Designing a minibinder against a Streptomyces transcription factor

The target is an ArsR/SmtB family transcription factor from Streptomyces, or possibly one domain of it. Its site is a mostly helical, largely nonpolar surface with some charged side chains, and the binder meets it with two helices.

Target sequence: MKNEHPSCVVIQYAARGTVPDEQLTVRDLHHRLMALTSPARMELCRHLLGEPITTSELAARLGSSEPQVSRSLRILREAGLVRSTRDGKLVRHRLATDVIRRLGHDVLATVGR

Starting binder, 65 residues: MSEEEAIKIIQNFKRGSINFLTPLIDARNKKDDDDDDDDEEEELEKALEEFMITLEKWVEYVLSD

The two are predicted to dock like this:
């Protein structure tokens, strides 16, 4: 009944993580939630609540290297928890608070179907 | 909430995610044509409740002080 998405064969060709509709929803949620399982990423999120901030400033505030912060930002961005904006040479990051506020609802909606 | 409490929240969240999401994925792969084991469904419901409590604490810590 929910066969609107391509099979695993399409994943081979497109290099995308495509799964069945219900498994896709659970797997997307799992991916997002696993981004939350790091104390370093948790603290990074708190520093993103204010005005958009650069990778260098985040690294300075966290006492972490820029590569480590950049990797954490990528994980959070791929999970939909961080949004980044380019302004010339600078990239500024902010927390997707709307996504974070509805995480509980997303979990319940996924479990309920 | 203190940073030490936040670290405990993360530890519980990671454990709850493993205990909750893996059984949820497995249950979704099974057909619902049989009666479920009551003990396993009860364990999943407990894991979900504990996970939701931990997640809400995580959200509160991140979004506020």
């Amino acid at each position: 009944m929910k066969n609107e998405h391509p099979s695993c064969v399409v994943i081979q060709y497109a290099a995308r993580g495509t799964v069945p509709d219900e498994q896709l929803t659970v797997r997307d949620l799992h991916h997002r939630l696993m981004a939350l399982t790091s104390p370093a990423r948790m603290e990074l999120c708190r520093h993103l609540l204010g005005e958009p901030i650069t990778t260098s400033e985040l690294a300075a505030r966290l006492g972490s290297s820029e590569p480590q912060v950049s990797r954490s930002l990528r994980i959070l961005r791929e999970a939909g928890l961080v949004r980044s904006t380019r302004d010339g040479k600078l990239v500024r990051h902010r927390l997707a608070t709307d996504v974070i506020r509805r995480l509980g609802h997303d979990v319940l909606a996924t479990v309920g179907r | 909430m203190s940073e030490e409490e936040a670290i405990k929240i993360i530890q519980n969240f990671k454990r709850g995610s493993i205990n909750f999401l893996t059984p949820l994925i497995d249950a979704r792969n099974k057909k619902d044509d049989d009666d479920d084991d009551d003990d396993e469904e009860e364990e999943l419901e407990k894991a979900l409740e504990e996970f939701m409590i931990t997640l809400e604490k995580w959200v509160e810590y991140v979004l506020s002080d």

All structures and changes in binding described here are computed, not measured. Each trial alters the parent, meaning the best design so far.

If F13D and K14S were made, would binding suffer? Yes, it is predicted to. In the binder's first helix, Phe13 rests on the target's Leu33, Leu36 and Thr37, and Lys14 on Thr37. The variant has no reliable placement. Aspartate plausibly suits those leucines poorly, though serine's shorter reach may also matter.

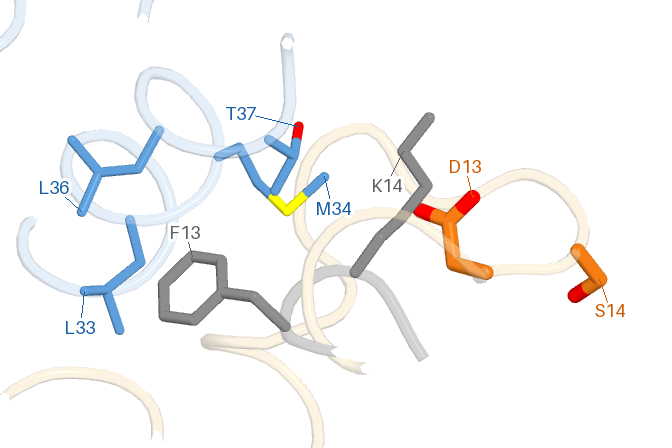
F13D and K14S beside target Leu33, Leu36 and Thr37, with old side chains gray, new ones orange and target residues blue. In every panel, a dashed line is a polar contact in that particular model; the text goes by what most predictions agree on, which may be fewer bonds.

Would K14T with D65H likely compromise the binder's hold? Yes, the modelled hold weakens, and the binding position becomes uncertain. The binder's terminal Asp65 only grazes target Arg46, so the likelier cause is that threonine cannot lie along target Thr37 as the longer lysine does.

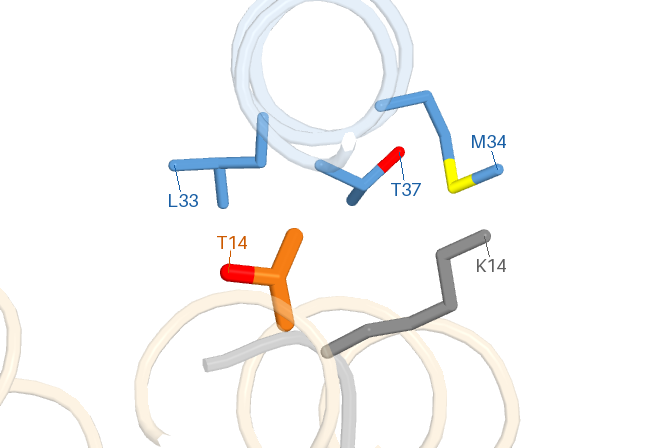
K14T near target Leu33, Met34 and Thr37.

Do F13M and I25V compromise binding relative to the parent? No, they are a predicted improvement and are carried forward. Binder Met13 keeps only target Leu36 from phenylalanine's contacts, while Val25, further along the same helix, retains target Val26 and adds Val111. Both remain nonpolar, and neither can be credited alone.

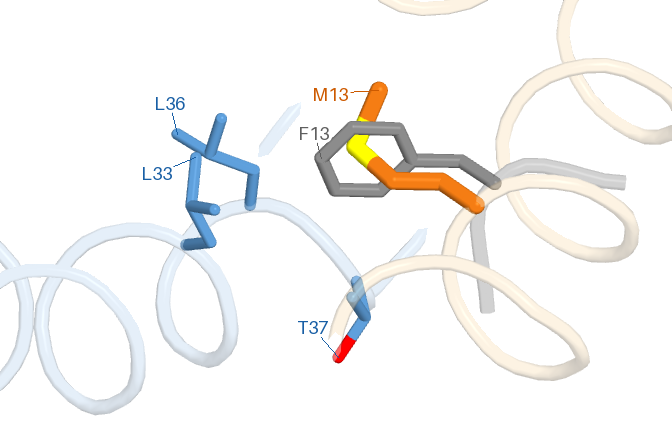
F13M with target Leu33, Leu36 and Thr37.

Do L63F and D65Q favour binding or disfavour it? They strongly disfavour it in the prediction, leaving no dependable complex. Leu63, late in the binder's second helix, sits against target Thr97, Ile100 and Arg101, whereas Asp65 has no lasting partner. A rigid ring may fit leucine's space badly.

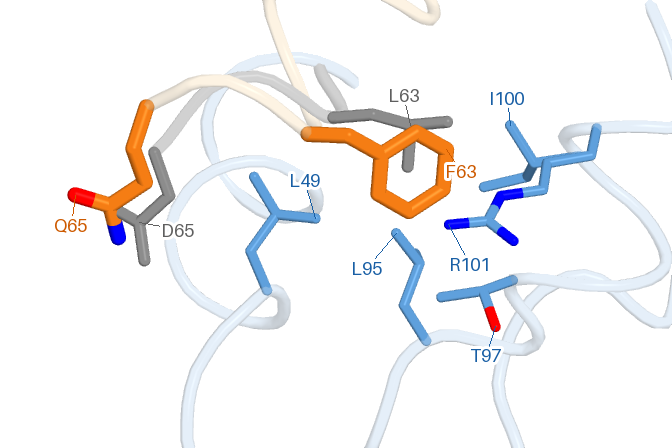
L63F and D65Q near target Thr97, Ile100 and Arg101.

If F51Y and S64N were made, would binding suffer? No, it is expected to hold about steady, and the parent stays. In the binder's second helix, Tyr51 keeps target Leu33 but loses Val107. In the tail, Asn64 gives up serine's hydrogen bonds to target Arg46, which suggests those bonds are dispensable.

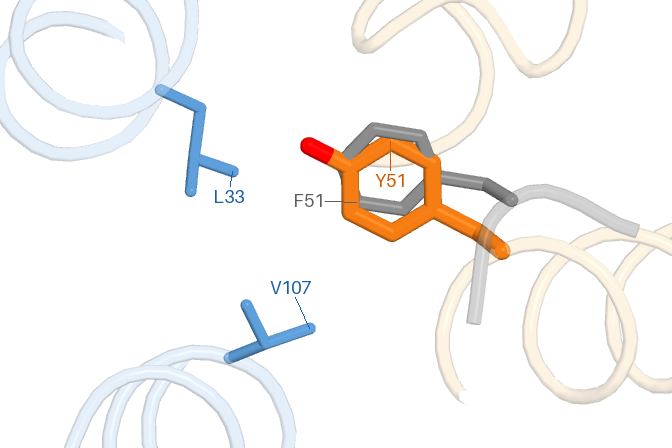
F51Y beside target Leu33 and Val107.

Would M13N with M52S likely compromise the hold? Yes, severely, according to the prediction, which finds no convincing pose. Binder Met13 covers target Leu36, and Met52 spans target Gly104, Val107 and Leu108. Shorter, polar side chains probably leave both nonpolar patches poorly covered.

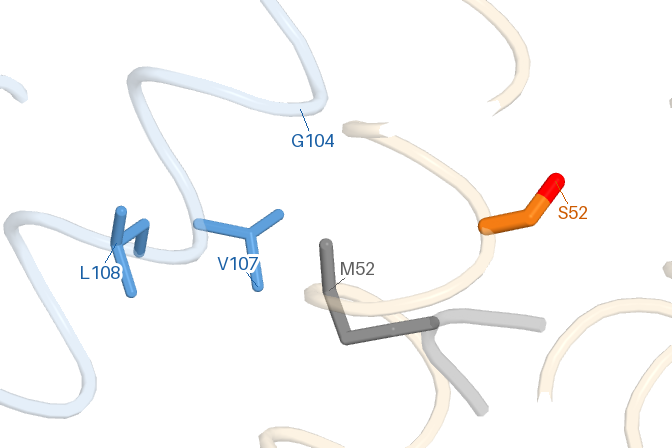
M52S facing target Gly104, Val107 and Leu108.

Do L55M and Y61N compromise binding relative to the parent? Yes, predicted binding falls sharply, and the placement becomes unreliable. Binder Leu55 meets target Leu103. Tyr61 lies against target Met42, Glu43 and Arg46, hydrogen bonding to Glu43 and, through backbone, to Arg46. Asparagine lacks that ring's surface and reach, but methionine may share the blame.

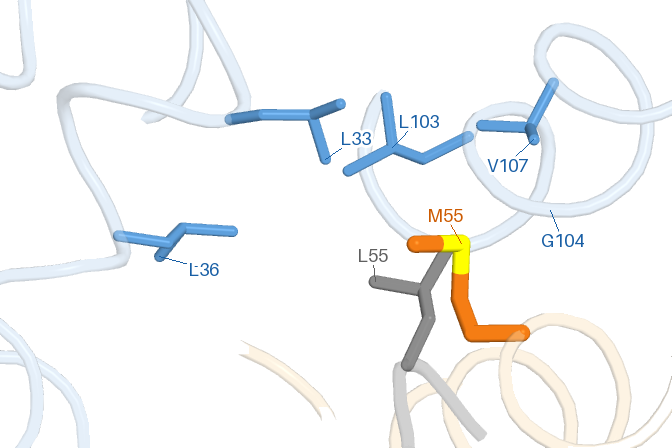
L55M among target Leu36, Leu103 and Val107.

Do A6K and E41K favour binding or disfavour it? They favour it in the model, and the variant becomes the parent. Binder Ala6 hardly reaches target Met42, whereas Lys6 lies against it and forms a salt bridge with target Glu43. Binder position 41 has no steady partner before or after, so Lys6 is the more obvious explanation, though both substitutions make the acidic binder less negative.

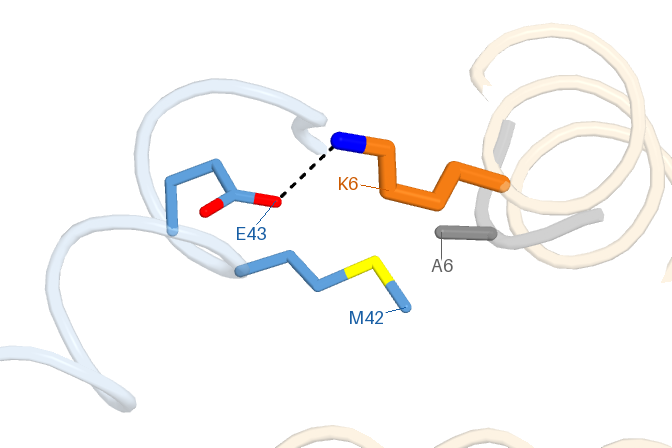
A6K beside target Met42 and Glu43.

If L55F were made, would binding suffer? Yes, the predicted loss is large, and no trustworthy pose emerges. This lone substitution keeps binder position 55 nonpolar, so greasiness is apparently not enough. The space beside target Leu103 probably suits leucine's branched shape better than a broad, flat ring.

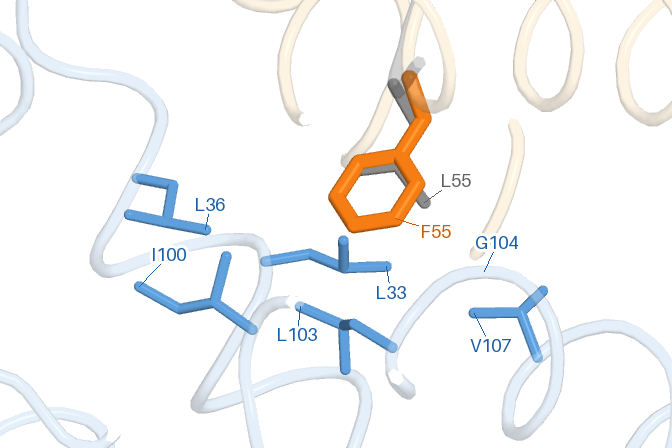
L55F surrounded by target Leu33, Leu36, Leu103 and Val107.

Would Y61Q with S64I likely compromise the hold? Yes, the computed hold is far weaker, with no settled arrangement. Glutamine removes the binder's ring from target Met42, Glu43 and Arg46, and isoleucine removes serine's hydroxyl from beside Arg46. Since Ser64's bonds seemed dispensable earlier, losing Tyr61 is the likelier cause.

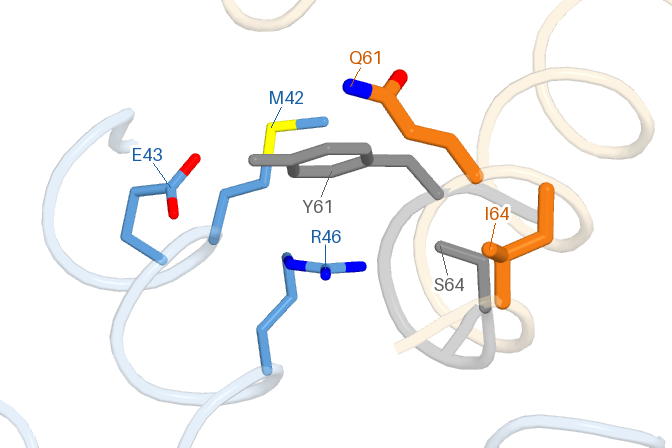
Y61Q and S64I near target Met42, Glu43 and Arg46.

Does M13Y compromise binding relative to the parent? No, it is a large predicted improvement, and it is kept. Where methionine touches only target Leu36, binder Tyr13 covers Leu36 and Thr37 and hydrogen bonds to the backbone of target Leu33. A ring tipped with a hydroxyl seems to serve both the nonpolar surface and its backbone.

Other contacts shift too. Binder Phe20 gains target Val107 and Val111, and binder Leu21 gains target Leu33. Binder Ile18 leaves target Met34, binder Val25 leaves target Val111, and the Lys6 salt bridge disappears.

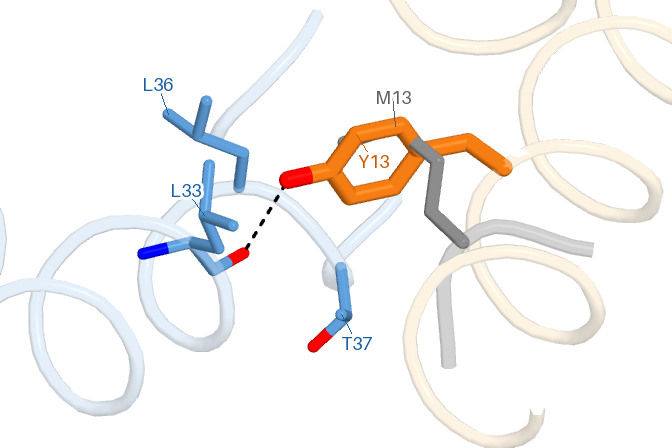
M13Y against target Leu33, Leu36 and Thr37.

Do I10V and F51L favour binding or disfavour it? They are predicted to disfavour it heavily. Binder Val10 keeps isoleucine's partners, target Thr37, Ser38, Pro39 and Met42. Binder Leu51 touches target Val107 instead of Leu33, which Tyr13 now packs against. Losing the ring at 51 may be costly, but these modest shifts do not explain so large a drop.

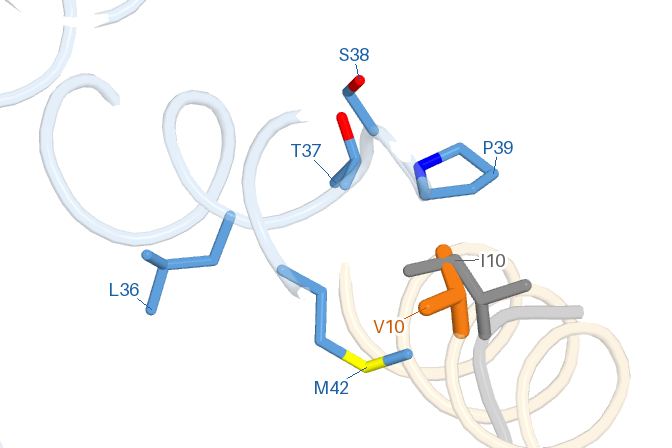
I10V beside target Thr37, Ser38, Pro39 and Met42.

If L55N and V59K were made, would binding suffer? Yes, greatly, in a prediction that cannot place the binder with confidence. Binder Leu55 and Val59, a helical turn apart, meet target Leu103 and Ile100. An amide and a charged amine would probably be costly to bury there, and either could be responsible.

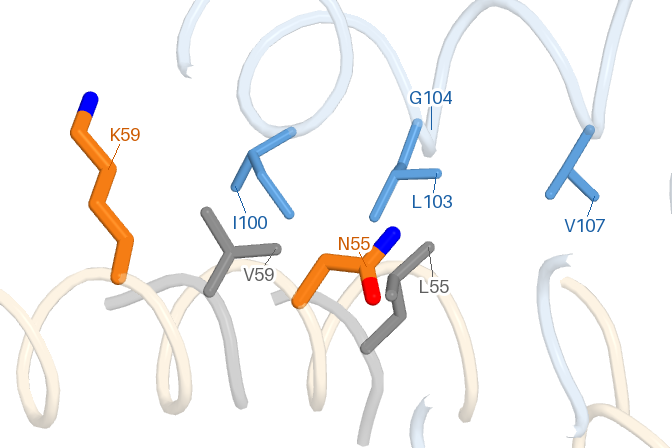
L55N and V59K facing target Ile100 and Leu103.

Would I10V with M52L likely compromise the hold? Unlikely; the predicted hold stays about the same, so the parent is retained. Binder Val10 loses only target Ser38, and Leu52 loses target Gly104 while keeping Val107 and Leu108. Similar nonpolar side chains appear acceptable at both positions, which points to F51L as the earlier problem.

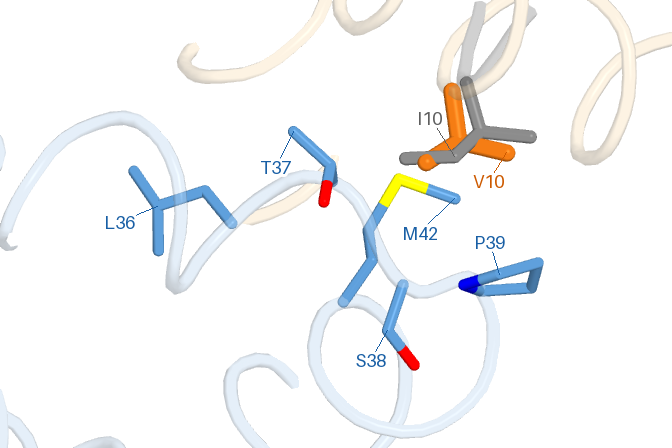
I10V near target Thr37, Pro39 and Met42.

Do Y13F and L63F compromise binding relative to the parent? Yes, predicted binding is much worse. Binder Phe13 still covers target Leu36 and Thr37 but lacks the hydrogen bond to the Leu33 backbone. Binder Phe63 adds target Leu49 and Thr97 to Ile100 and Arg101, so wider contact need not mean a better fit. The missing hydroxyl and the extra bulk could both contribute.

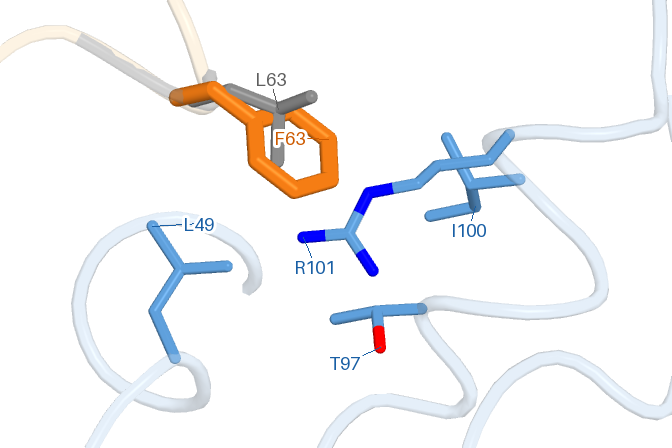
L63F among target Leu49, Thr97, Ile100 and Arg101.

Does L55E favour binding or disfavour it? It strongly disfavours modelled binding, and no credible pose remains. Replacing binder Leu55 puts a carboxylate against target Leu103, which cannot compensate for its loss of water. Together with the phenylalanine result, this suggests the position needs both nonpolar chemistry and the proper shape.

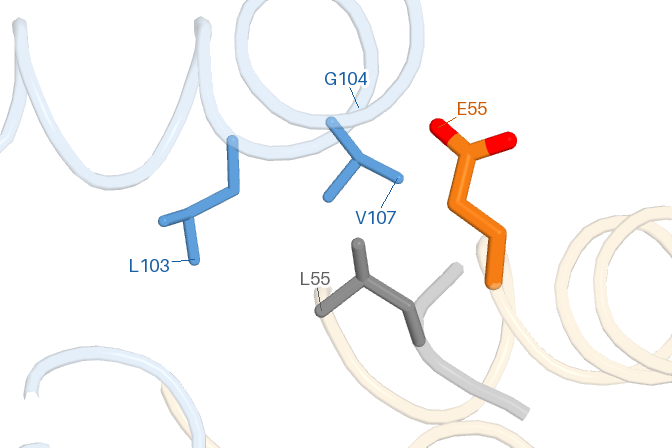
L55E near target Leu103, Gly104 and Val107.

The best design overall is the M13Y variant, which differs from the start by A6K, F13Y, I25V and E41K. It has a confidently modelled interface and is predicted to bind far better than the starting binder.

Final sequence: MSEEEKIKIIQNYKRGSINFLTPLVDARNKKDDDDDDDDEKEELEKALEEFMITLEKWVEYVLSD

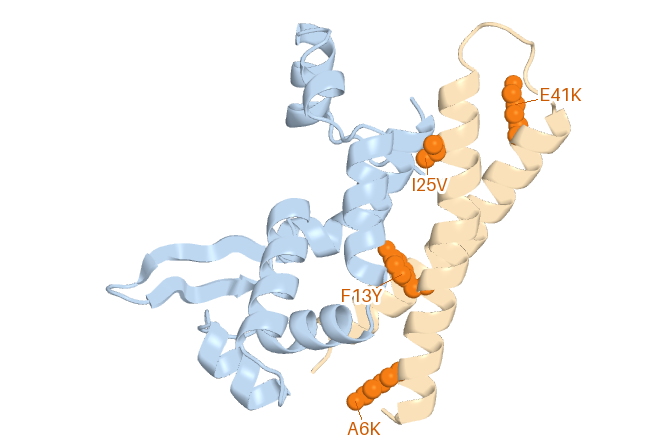
The final complex, with the target pale blue, the binder pale orange and side chains that differ from the start as orange spheres.

On the binder's first helix, the predictions favour tyrosine at 13, covering target Leu36 and Thr37 while hydrogen bonding to the Leu33 backbone. They support keeping Lys14 against target Thr37 and allow isoleucine or valine at 10. Binder Phe20 and Leu21 extend the nonpolar contact, though neither is varied here.

On the second helix, they most clearly favour leucine at 55, against target Leu103. With less certainty, since the evidence comes from paired substitutions, they favour an aromatic ring at 51, methionine or leucine at 52, valine at 59, tyrosine at 61 beside target Glu43, and leucine at 63. Binder Trp58, also unvaried, lies among target Leu36, Met42, Cys45 and Ile100 and hydrogen bonds to the Leu36 backbone. The predictions argue against short polar or charged replacements on this nonpolar face, and against phenylalanine in place of leucine at 55 and probably 63.